# Nanobody variants against a folate-pathway pyrophosphokinase

A glutamate on a leucine-rich helix marked this site on 2-amino-4-hydroxy-6-hydroxymethyldihydropteridine pyrophosphokinase, where it joined two strand aspartates in an acidic patch beside a hydrophobic surface. All structures and binding outcomes here were predicted in silico, with designs ranked by a model's assessment of the interface, and none was measured.

Target sequence: MVSVYLLLGSNLGNRQMFLQQAADYISAQVRSIQTKSGVYETQSWGKTDLPDYLNQVLLIQTQLSAEDLLNNILAIELLLGRERLEKWGARTIDIDILFYGDEIINKPNLVVPHPELHNRRFTLEPLAEIAPNFVHPLLQTTINELKNDLQDKSDVKKIYF

Starting nanobody: EVQLLESGGGLVQPGGSLRLSCAASGFAVGAYYVYWVRQAPGKGPEWVSTIFPSPGAGYYADSVKGRFTISRDNSKNTLYLQMNSLRAEDTAVYYCAKRMRSYRREYRDYRGQGTLVTVSS

The predicted pose of the binder on its target:
């Protein structure tokens, strides 16, 4: 049994619905979803034409290998983006593996810990909510410390429903 | 190295049945999700069905639910699409496909050459 942190993201269509549907599909494929962060929105204040992202972090328990977990994630992304297959790649949800236990994985299709997580406020804010004291196995610092040192000036706010 | 080869298409009357096959090599169909997409003349691709690697649940587009069944045979490394109660609207080139994603979210799609299904009186 391995503890895994997943990052969910959506910026198209009914973003909250896609986050919920992704969590439901994940729950069907893994042992359990142990913890969910709140949902966070990255504010653009009209600086781009793209919708604002919603992000959420999940802590899951699974017996799946990292590669098998990735393959299930890809299937979920496909299912939730199926109405947008006009370009053979359109999607409405992103699901990333942030940590897979304390393992370090370097493959073209899978890099764990996620190589950009420590540079991204939209990742660190929800992650630090549920795992502030988790130690990054490469950087040897806590998630809360990574968040406090973050230079990303993005405006990321927790959304309450 | 990843190859997908579709077969089993042909001309069939409305109400008829066909079974499409997708022979895979370079990966195990039981370990990856694999899916069917179709493309009618002059239209964009339409997702038809997906089968998950484990426990092997199949999912279907609303337009084909109850008529089509996705399955696989891991011993033959082959994906199937059983198509029943065919309609003129099912006329398309059918592809089986697999998708890979790099950690940077760069997608690479693998598909076969397709097999033509024509449903016509």

Numbering ran sequentially along each chain, without an antibody scheme. In the starting model, the binder's CDR3 reached that glutamate, E77, along with target D94 and D96. CDR1 and CDR2 lay along the target helix from N71 to L79. Each round was compared with the baseline, the best design up to that point.

## Round 1: F52->Y

Binder F52, in CDR2, rested against target Q29, A75, I76 and L79. With tyrosine there, predicted binding was reduced, and the baseline stayed. The variant could not be placed reliably, but a hydroxyl may have been unwelcome on this largely nonpolar patch.

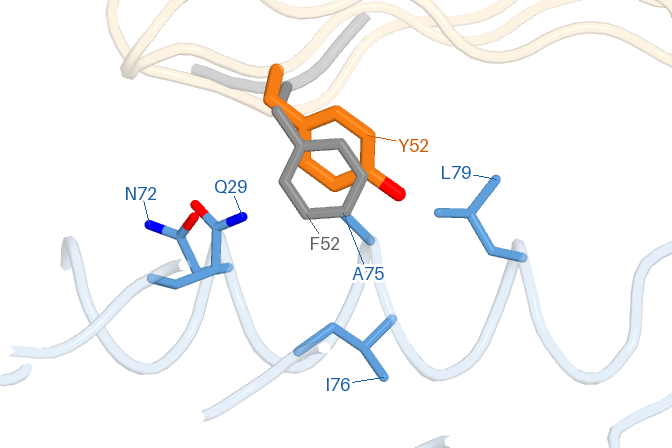
F52->Y laid onto the earlier design's pose, with the old side chain gray, the new one orange, and target Q29, N72, A75, I76 and L79 blue. These views use one predicted model apiece and draw its polar contacts as dashes; only those that persist from model to model count as bonds in the text.

## Round 2: R101->I + D109->A

In CDR3, R101 formed salt bridges with target E77 and D96, touched L74 and hydrogen-bonded to the I95 backbone. Binder D109 only grazed target W88. The double mutant was a poorer predicted binder and was dropped. Its pose was uncertain. Lost charge pairing was a plausible cause, although the two mutations were not separated.

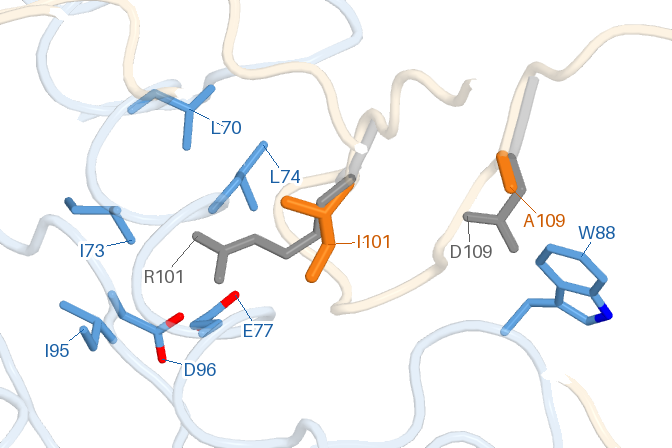
R101->I + D109->A near target L74, E77, W88, I95 and D96.

## Round 3: A31->R

A31, in CDR1, met target N71 through a backbone hydrogen bond. The predicted effect of arginine was positive, and R31 entered the baseline. It kept that bond and added a salt bridge to target D68. The long, positive side chain probably helped by reaching a carboxylate that alanine could not use.

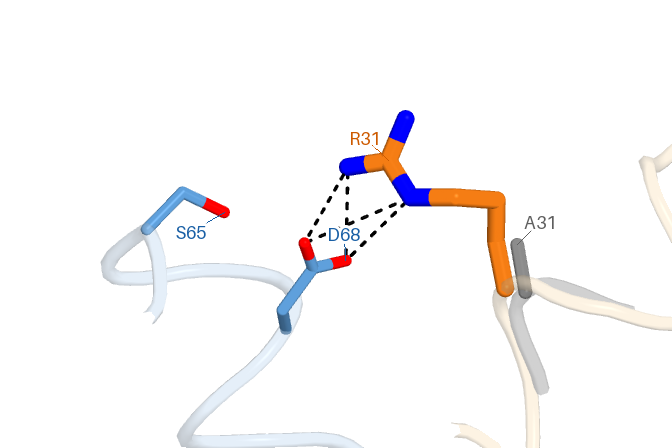
A31->R beside target S65 and D68.

## Round 4: Y59->S

The CDR2 residue Y59 lay against target Y25 and L79. Serine was expected to hurt badly, so tyrosine stayed. No dependable pose emerged. Serine retained a hydroxyl but presumably lacked the reach and ring surface to cover those target side chains.

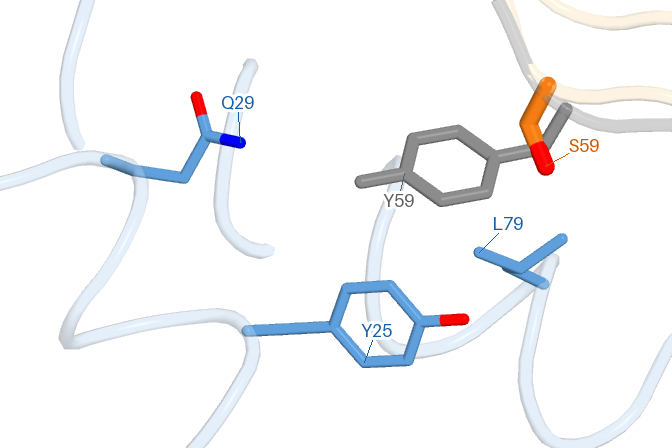
Y59->S with target Y25, Q29 and L79.

## Round 5: P55->T + Y107->Q

P55, in CDR2, had no consistent target contact, while Y107, in CDR3, leaned on target R91. The pair was far inferior by the score and was not kept. The model could not settle on a placement. Removing an aromatic face from beside the target arginine may have been costly, but this round could not assign blame.

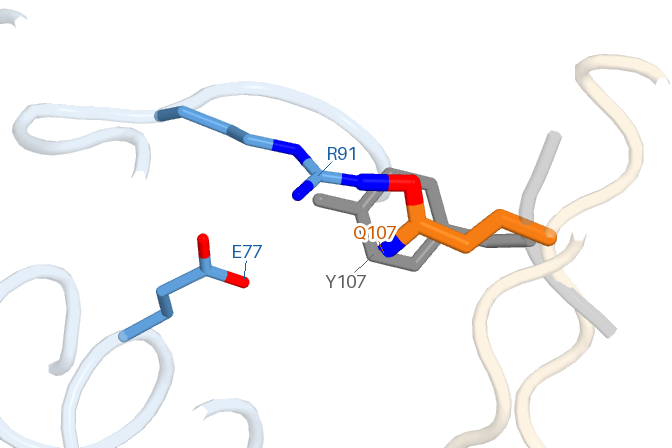
Y107->Q near target E77 and R91.

## Round 6: R31->K

Binder R31 paired with target D68 and bonded through its backbone to N71. Predicted binding was essentially unchanged with lysine, and the baseline retained arginine. K31 made the same contacts, suggesting that a positive charge on a long side chain mattered more than the particular group carrying it.

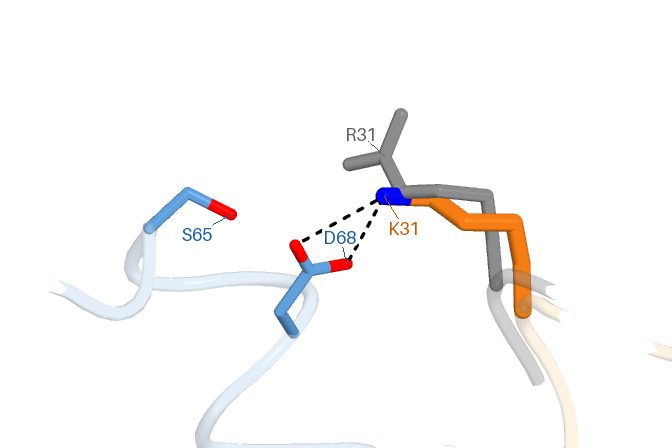
R31->K beside target S65 and D68.

## Round 7: P53->S

P53, in CDR2, sat against target N71 and N72. Serine had a strongly negative predicted effect and was discarded. Its contacts could not be read with confidence. Proline restricts the backbone, so it may have held the loop in shape as well as supplying a contact surface.

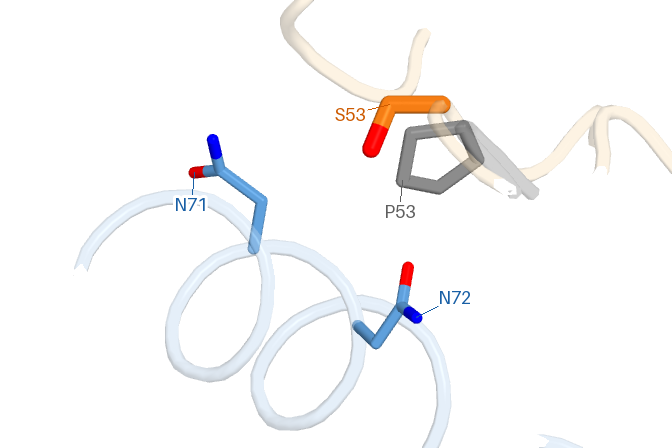
P53->S with target N71 and N72.

## Round 8: Y103->L

In CDR3, Y103 touched target V111 and P115 and shared a backbone-to-backbone hydrogen bond with P108. The leucine variant was a much poorer predicted binder, leaving the baseline as it was. No trustworthy pose was found. Leucine could in principle make the same backbone bond, so the loss of the broad, flat ring seemed the likelier cause.

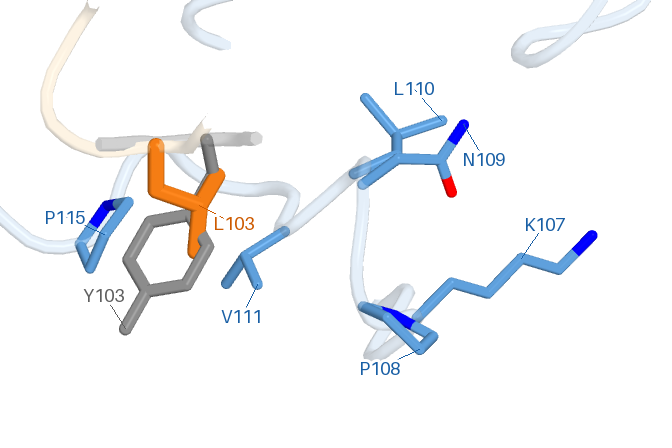
Y103->L near target P108, L110, V111 and P115.

## Round 9: Y32->T

Y32, in CDR1, rested on target N71. Threonine was about level by the score and was not adopted. It only brushed N71, which suggested that this ring's contact contributed little.

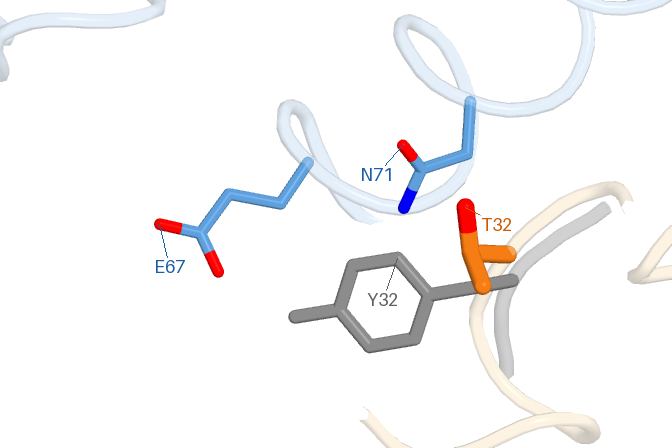
Y32->T beside target E67 and N71.

## Round 10: R101->Q

Binder R101, which engaged target L74, E77, D96 and the I95 backbone, was now mutated alone. Predicted binding was sharply reduced, and arginine stayed. The variant's placement was unresolved. Glutamine can donate hydrogen bonds but, like the isoleucine of round 2, is shorter and uncharged, so the acidic patch probably needed arginine's charge and reach.

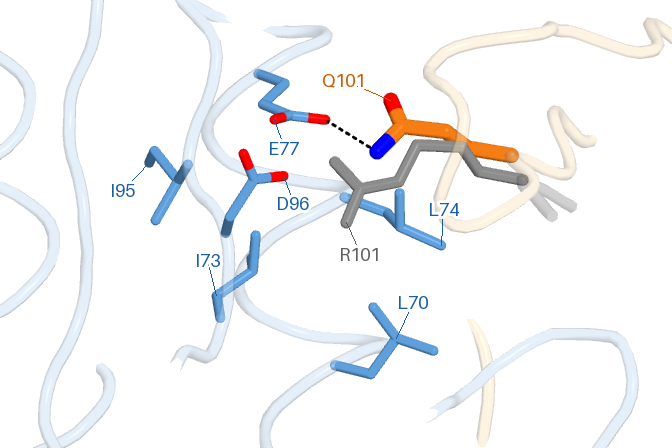
R101->Q among target L74, E77, I95 and D96.

## Round 11: S54->G

S54, in CDR2, made only glancing contact with target Q29 and N72. Glycine was far inferior by the score and was set aside. It gave no reliable pose, and the old contacts did not explain so large a loss. Added loop flexibility was one possibility.

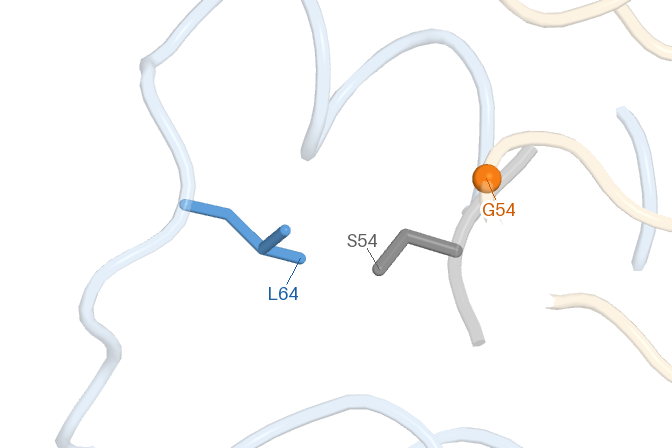
S54->G near target L64.

## Round 12: Y33->L

Y33, in CDR1, covered L74, A75 and L78 on the target helix. Leucine was expected to help and was carried forward. L33 touched the same residues, while binder F52 gained contact with target N72 and binder S54 gained a backbone hydrogen bond to it. The smaller aliphatic side chain may have fitted the helix more closely and let CDR2 settle.

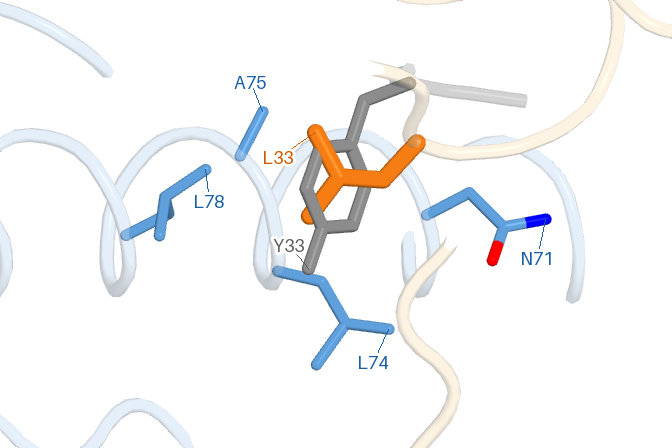
Y33->L against target N71, L74, A75 and L78.

## Round 13: P55->T + M100->T

Binder P55 now skimmed target Q29, and M100, in CDR3, lightly touched target L74. Predicted binding was improved, and both threonines joined the baseline.

T55 lay against target Q29 and hydrogen-bonded to it, whereas T100 still only grazed L74. Binder S54 gained a bond to the target Q29 backbone and contact with L64, and binder F52 traded target N72 for Y25. These changes pointed toward CDR2, though neither mutation was tested alone. The result also made Y107->Q the likelier liability in round 5, albeit on a different baseline.

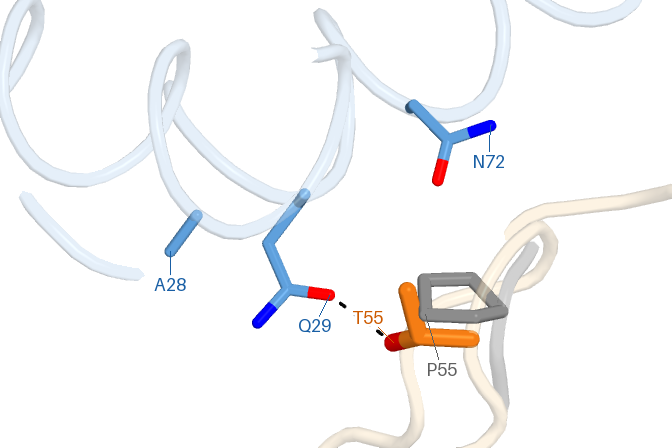
P55->T with target A28, Q29 and N72.

## Round 14: F52->Y

The mutation from round 1 was repeated on a baseline where F52 contacted target Y25, Q29, A75, I76 and L79. Its predicted effect was again negative, and phenylalanine remained. Y52 picked up target N72 but lost Y25 and L79. Binder T55 lost its hold on target Q29, and the bond from binder S54 moved from that residue's backbone to its side chain. Accommodating the hydroxyl appeared to disturb the neighboring loop residues.

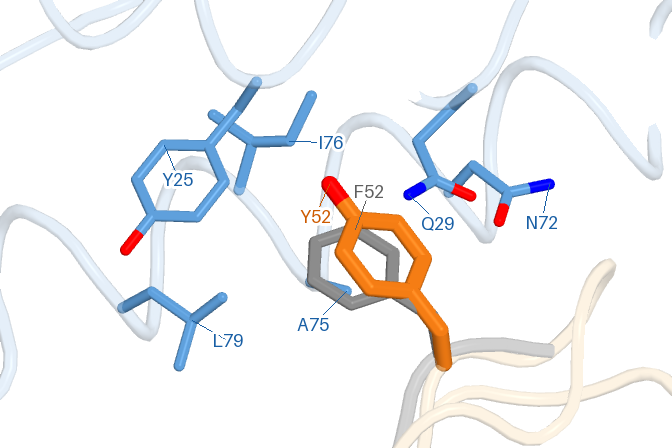
F52->Y among target Y25, Q29, N72, A75, I76 and L79.

## Round 15: F52->L + Y59->L

Binder F52 occupied the same patch, while Y59 touched target Y25 and L79 and hydrogen-bonded to Q29. The double leucine variant was a far poorer predicted binder and was not kept.

L52 retained only target Q29, and L59 scarcely reached L79. Farther away, binder R31, L33 and P45 lost their contacts with target D68, L78 and E86, respectively. The rings may have helped seat the whole nanobody, but their separate shares could not be told apart.

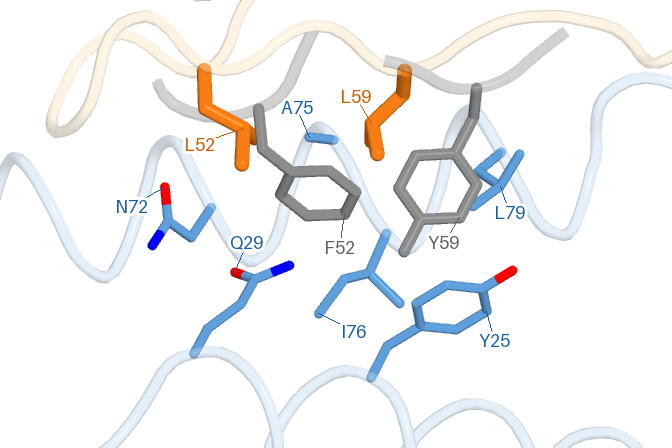
F52->L + Y59->L with target Y25, Q29, A75, I76 and L79.

## The best-ranked design

The round 13 design, A31->R + Y33->L + P55->T + M100->T, ranked highest. It was a far better predicted binder than the start, with a confidently modelled interface.

Final nanobody: EVQLLESGGGLVQPGGSLRLSCAASGFAVGRYLVYWVRQAPGKGPEWVSTIFPSTGAGYYADSVKGRFTISRDNSKNTLYLQMNSLRAEDTAVYYCAKRTRSYRREYRDYRGQGTLVTVSS

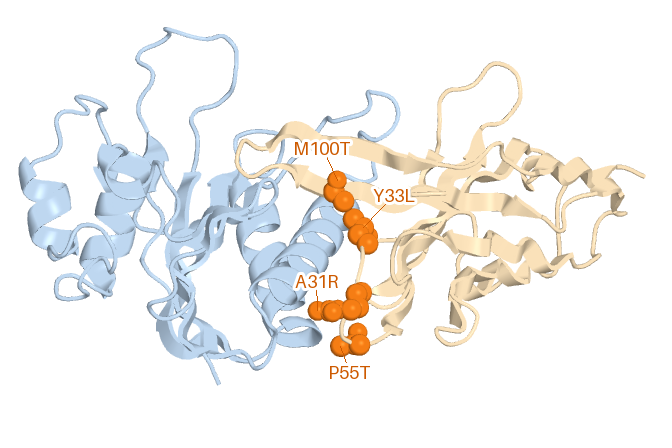
The final complex, with the target pale blue, the binder pale orange and the side chains that differ from the start as orange spheres.

## What the predictions favored

At the target's acidic patch of E77, D94 and D96, the predictions favored arginine at binder position 101. Binder R105 also formed salt bridges there but was never varied. At binder position 31, either arginine or lysine suited target D68.

On the hydrophobic surfaces, shape seemed to matter. Leucine was preferred to tyrosine at binder position 33, while aromatic rings were favored at F52, Y59, Y103 and, less certainly, Y107. The best CDR2 carried P53, S54 and T55, with the two small hydroxyl residues bonding to target N72 and Q29, although T55's benefit was seen only together with T100. Binder position 32 tolerated threonine, and framework contacts such as W47 went untested.

The predictions argued against neutralizing binder R101, adding a hydroxyl to F52, replacing the Y59 or Y103 rings with smaller side chains, and putting more flexible residues at positions 53 and 54.